Scientist: The target is a HIT family protein from Aestuariimicrobium, possibly just one domain of it: MSMEGCIFCRIVKGDVPAREVFRDDTAVAFLDLSPKSPGHTLVVPTTHTENLTSEPAGLALMADAVTTVARTITDRLGASGVTAQINSGAAAGQEVFHLHVHLIPRYQPGQSPRGGPDEMLTQLLGS

The starting minibinder is: DFREVFEEAKEIVRKYKDTLSKEEIIKKVKRLFEKRGIDPSSFNYFIKVVLEKEGLEELIKNQ

Colleague: All structures and binding effects here are computed rather than measured, so they may be mistaken.

Scientist: The first round is Y45M with K53Y, both in the binder's third helix. Y45 lies against the target's I7, F8, I11 and L33, and K53 against its P17. Should the pair go into affinity maturation?

Colleague: No; it is predicted to undermine binding badly, and no reliable bound arrangement emerges. A flexible methionine may cover that hydrophobic patch less well than a broad ring, though either substitution could be responsible. The starting design remains our reference, the best so far.

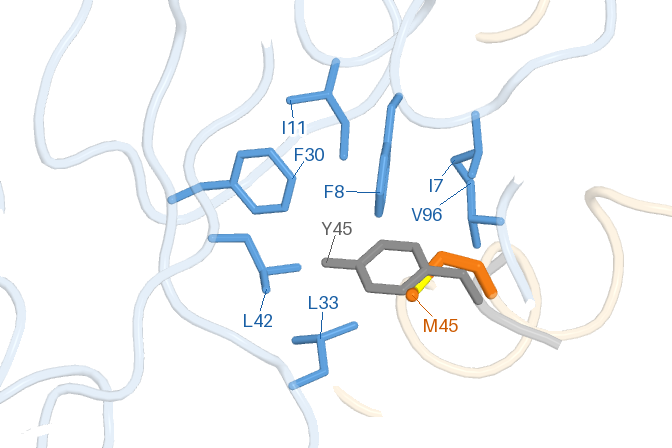
Y45M near target I7, F8, I11 and L33, with the old side chain gray, the new one orange and target residues blue. The close-ups each come from a single predicted structure, whose polar contacts are dashed; the discussion ignores those that don't recur across predictions.

Scientist: F2, in the binder's first helix, touches target G5, I7, R10 and V16, while E52, in the third, forms a salt bridge with target R19. Does F2L with E52K reduce affinity?

Colleague: Yes, predicted affinity falls sharply, and the binder's placement becomes uncertain. Lysine would face R19 with a like charge and leucine offers less surface than phenylalanine, so both are plausible culprits.

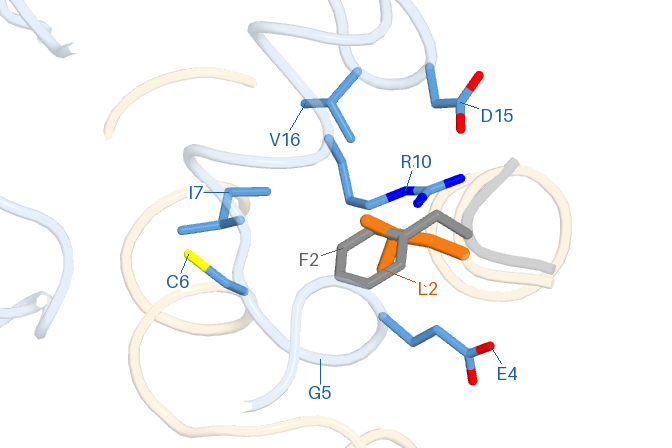
F2L, laid onto the earlier design's pose, near target G5, I7, R10 and V16.

Scientist: Tell me whether F2M alone, replacing that same ring, leaves binding better or worse than the reference.

Colleague: Worse, by prediction, with no dependable docking to inspect. Methionine is hydrophobic too, but in this setting it may not reproduce the ring's fit.

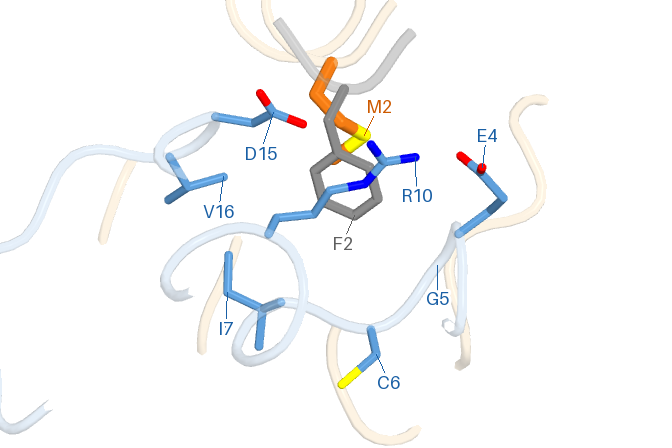
F2M beside target G5, I7, R10 and V16.

Scientist: Suppose I introduce E52D, keeping the negative charge that pairs with the target's R19. What happens to binding?

Colleague: It is expected to drop steeply, and the complex is too uncertain to read contacts from. Aspartate is one carbon shorter, so geometry may matter here as well as charge.

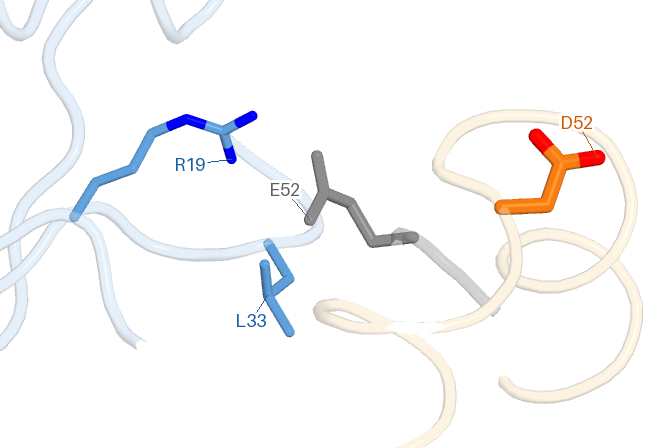
E52D, overlaid on the earlier design's pose, near target R19 and L33.

Scientist: Binder I38, in a loop, only grazes target G5, and K53 rests on target P17. Should I38L with K53R go forward?

Colleague: No; the pair is predicted to weaken binding. Both substitutions are chemically conservative, yet the binder has no well-defined position, so contacts can't tell us why.

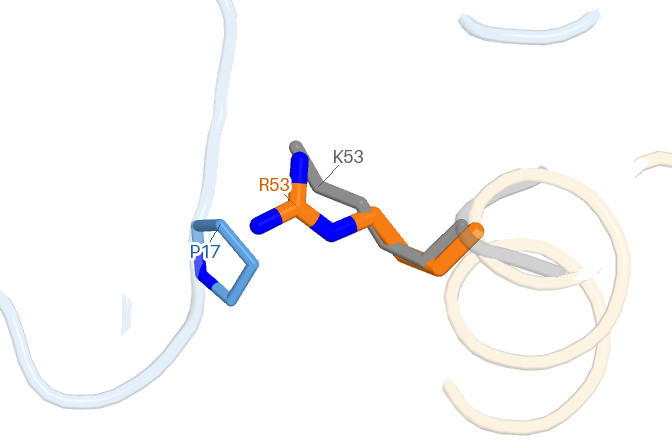
K53R next to target P17.

Scientist: Does I38V, at that same glancing contact with G5, reduce affinity?

Colleague: No, predicted affinity increases, and this becomes the reference. Valine still just brushes G5, but binder D39 now reaches target M3 and binder F46 reaches target V16. The smaller side chain may let the loop settle differently, although binder D1 also ends up near the like-charged target D15.

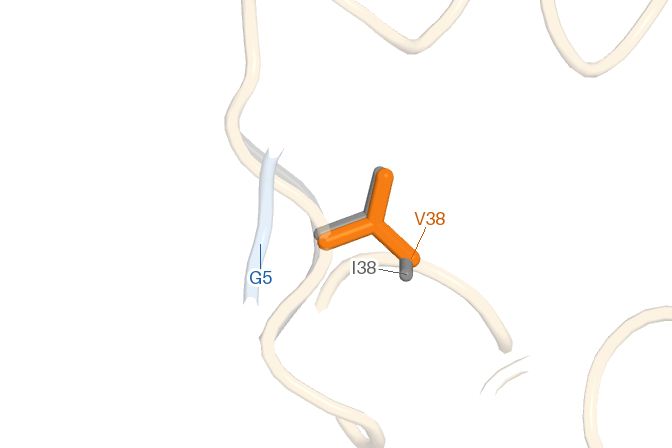
I38V beside target G5.

Scientist: With V38 in place, binder F2 touches target E4, G5, I7, R10 and V16. Is F2M better or worse on this background?

Colleague: Far worse in the prediction, with no trustworthy bound structure. The ring seems to supply packing that methionine alone doesn't replace here.

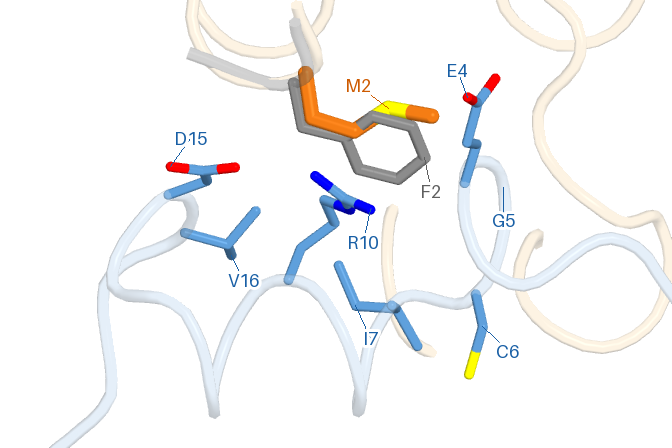
F2M among target E4, G5, I7, R10 and V16.

Scientist: Binder Y45 now contacts target I7, F8, L33 and V96, and its neighbor F46 contacts I7 and V16. What happens with Y45F and F46L together?

Colleague: Computed binding decreases. F45 trades V96 for target F30, while L46 keeps both partners. Elsewhere, binder F2 loses I7 and D39 loses M3. Removing the hydroxyl or shrinking residue 46 could have shifted the fit; this round can't separate them.

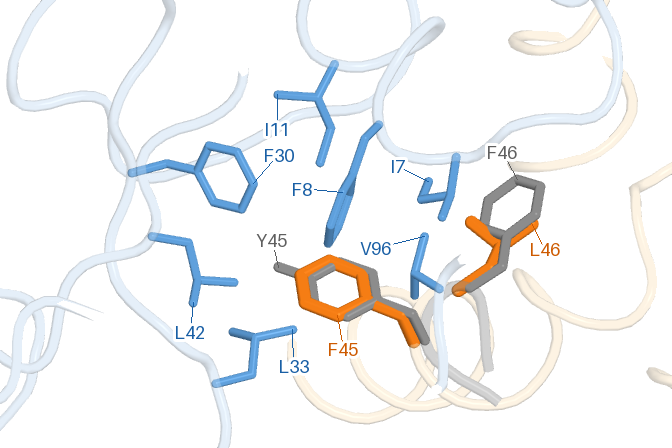
Y45F and F46L, with target I7, F8, F30, L33 and V96.

Scientist: In the binder's third helix, F43 has no consistent target contact, and K53 leans on target P17. Should F43Y with K53A be kept?

Colleague: Yes; the pair is predicted to boost binding and becomes the reference. Neither new residue touches the target steadily, and binder D39 lets go of M3, so contacts don't explain the gain. Alanine favors helices and might steady this one, but neither substitution can take the credit alone.

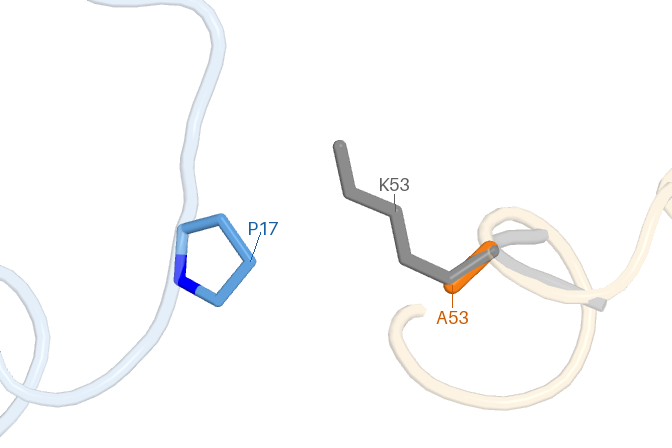
K53A near target P17.

Scientist: Binder F46 sits against target I7 and V16, and E52 pairs with R19. Does F46W with E52D reduce affinity?

Colleague: Yes, modelled affinity falls a long way. W46 adds target R10, D52 keeps the salt bridge and adds L33, and binder V49 reaches I7. However, binder F2 loses V16, and S41 loses its hydrogen bond to the backbone of target F97. The bulkier ring or the shorter acid may pull the helix out of position, so extra contacts needn't mean a better fit.

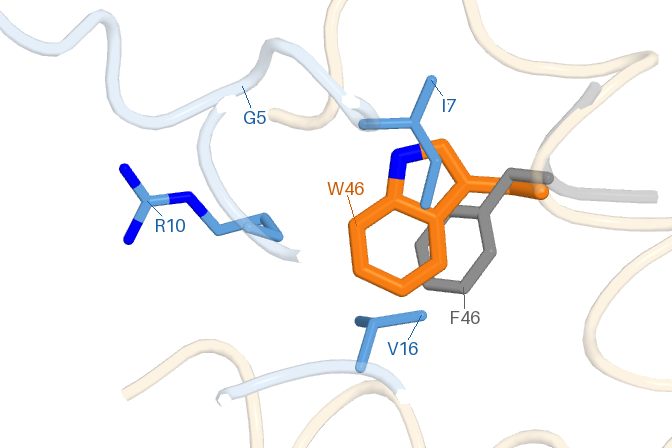
F46W with target G5, I7, R10 and V16.

Scientist: How does Y45I compare with the reference, where the tyrosine covers target I7, F8, L33 and V96?

Colleague: It is predicted to be much worse, and no convincing complex forms. Isoleucine is shorter and branches near the backbone, so it probably can't span the patch as a ring does.

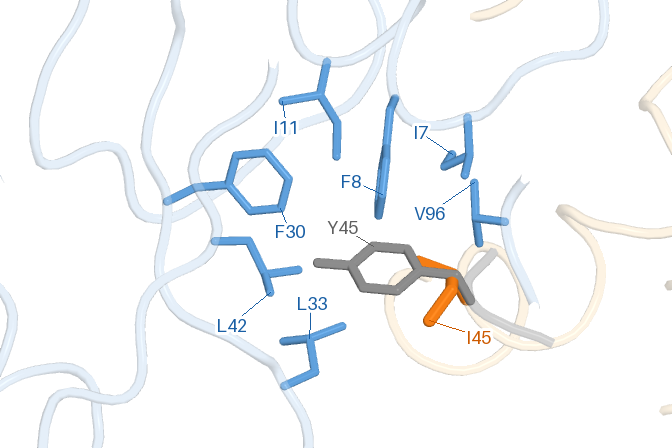
Y45I facing target I7, F8, L33 and V96.

Scientist: Say I introduce F46L with E52I, changing the ring on target I7 and V16 and the acid on R19. What happens?

Colleague: Expected binding drops heavily, leaving the docking unresolved. Isoleucine can't form a salt bridge and leucine offers less packing surface, so the two may compound each other.

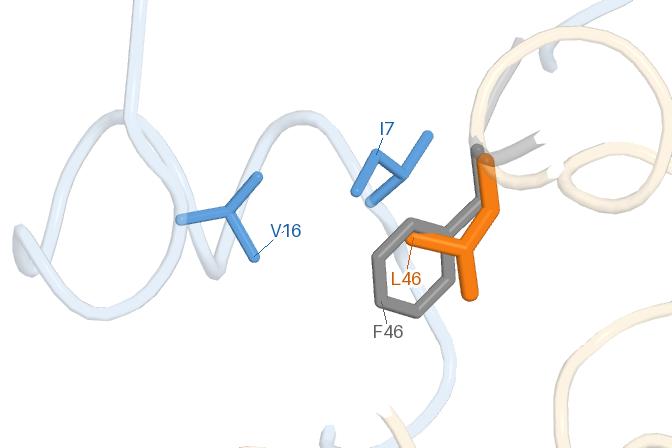
F46L near target I7 and V16.

Scientist: In the binder's first helix, F2 touches target E4, G5, I7, R10 and V16, and F6 touches P17. Should F2M with F6Y go into affinity maturation?

Colleague: Yes; predicted binding improves, making this the reference. M2 touches only E4 and R10, Y6 stays on P17, and binder D39 regains M3. Since F2M alone fared poorly twice, it may depend on Y6, or on the Y43 and A53 acquired since. The contacts don't settle which.

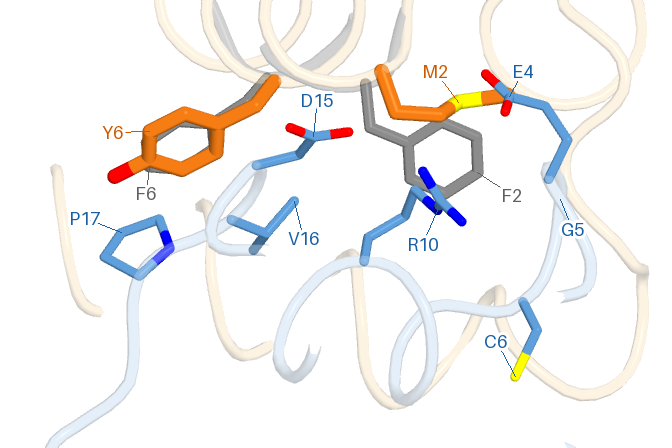
F2M and F6Y, with target E4, R10, V16 and P17.

Scientist: D1, at the binder's tip, skims target E4, and F46 still meets I7 and V16. Does D1S with F46L reduce affinity?

Colleague: Yes, computed affinity decreases. S1 has no lasting contact, and L46 holds I7 but loses V16. Binder M2 picks up G5, I7 and V16, while D39 loses M3. Methionine may be shifting into space the ring vacated, without making up for it.

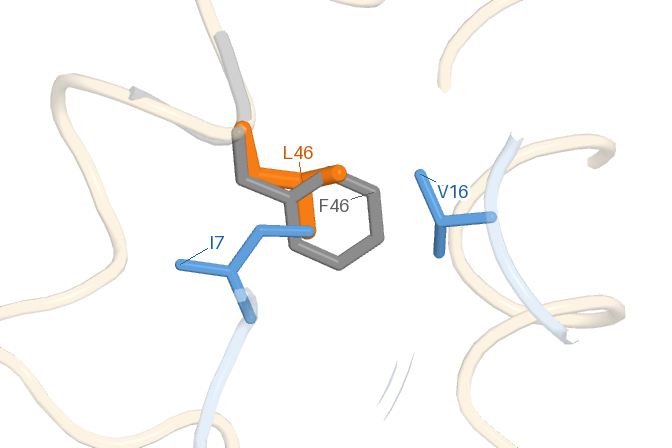
F46L alongside target I7 and V16.

Scientist: Is F46L with E52D better or worse, given the ring's contacts with target I7 and V16 and the glutamate's with R19?

Colleague: Worse, according to the prediction. D52 keeps the salt bridge and also touches target L33, so aspartate can reach R19. L46 again loses V16, with the same changes at binder M2 and D39, which hints that leucine drives the rearrangement.

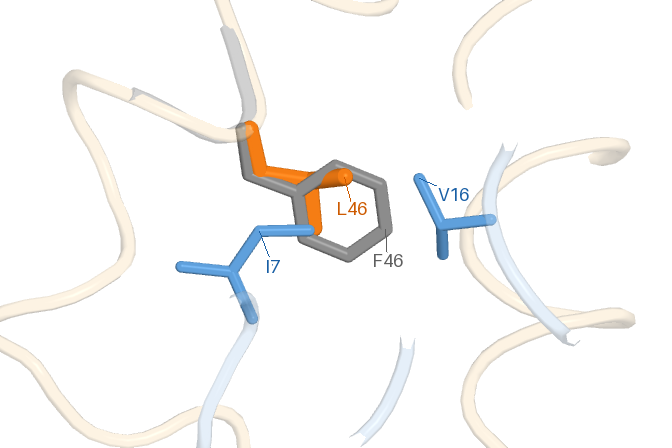
F46L with target I7 and V16.

Scientist: E34, in the binder's second helix, makes no regular contact with the target. What happens if I introduce E34K?

Colleague: Predicted binding stays about where it was, so the reference is unchanged. Lysine makes no regular contact either, which probably explains why reversing the charge matters so little.

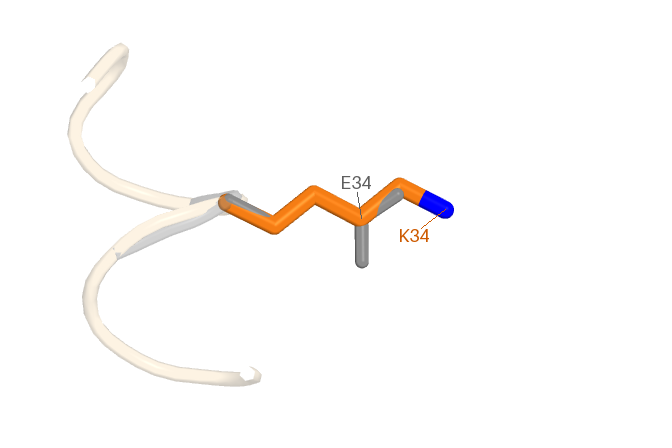
E34K, with no target residue close enough to be drawn.

Scientist: Should F46L by itself go forward, replacing the ring against target I7 and V16?

Colleague: No; it is expected to undermine binding. Leucine keeps only I7, binder M2 gains G5, I7 and V16, and D39 loses M3. So F46L alone could account for the declines seen alongside D1S and E52D on this reference. Phenylalanine seems to fill the space better.

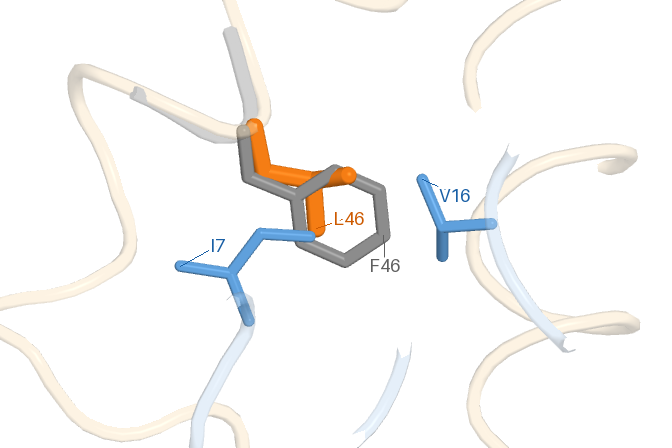
F46L beside target I7 and V16.

Scientist: S42, in the binder's third helix, nestles against target I7 and hydrogen-bonds to its backbone. Does S42Q reduce affinity?

Colleague: Yes, the predicted loss is large, and the binder finds no clear seat. Glutamine can form hydrogen bonds too, but it is probably too long for a spot so close to the target's main chain.

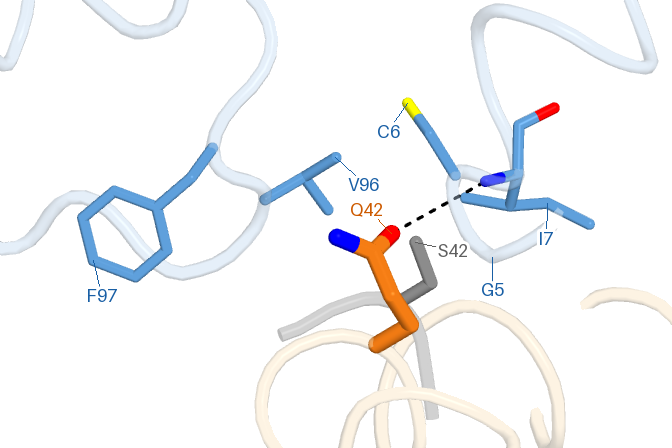
S42Q among target G5, C6, I7, V96 and F97.

Scientist: Binder F46 contacts target I7 and V16, whereas E57, in the fourth helix, has no stable target contact. Is F46L with E57P better or worse than the reference?

Colleague: Far worse, as modelled. L46 loses V16, with the familiar changes at binder M2 and D39, and P57 has no stable contact either. The drop exceeds that of F46L alone, suggesting that proline, which lacks a backbone amide hydrogen, disturbs the binder's own structure.

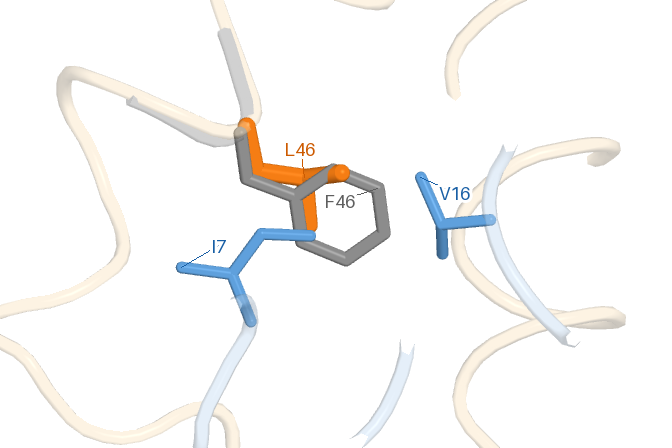
F46L close to target I7 and V16.

Scientist: Which design comes out best overall?

Colleague: The one carrying I38V, F43Y, K53A, F2M and F6Y. It is predicted to bind far better than the start, with a confidently modelled interface. Its sequence is: DMREVYEEAKEIVRKYKDTLSKEEIIKKVKRLFEKRGVDPSSYNYFIKVVLEAEGLEELIKNQ

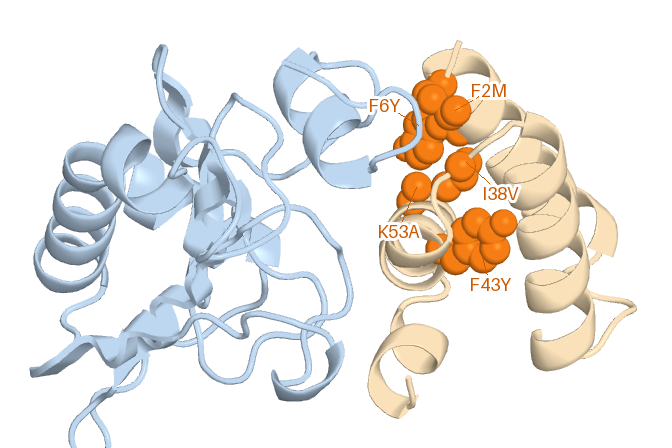
The whole final complex, with the target pale blue, the binder pale orange and side chains that differ from the start as orange spheres.

Scientist: So what does this target want from a binder?

Colleague: The predictions favor aromatic rings from the third helix on its hydrophobic patch: Y45 over target I7, F8, L33 and V96, and F46 over I7 and V16. They favor a small serine at binder position 42, bonding to the backbone of I7, and glutamate at 52 opposite target R19.

Other modelled contacts are worth preserving, though they were never varied directly. Binder D39 and S41 hydrogen-bond to the backbone of target G5 and F97 respectively, R3 pairs with D15, K48 bonds to S34, and V49 rests on L33.

The gains come from around that core: valine at binder position 38, Y43 with A53, and M2 with Y6. The pairs are best kept together, especially as M2 alone was unfavorable on earlier backgrounds.

The predictions argue against non-aromatic residues at 45, leucine at 46, a long side chain at 42 and proline at 57. Tryptophan at 46 and loss of the negative charge at 52 look risky, though both appeared only in combinations. Even aspartate at 52 never featured in an improvement, so the predictions favor keeping the glutamate.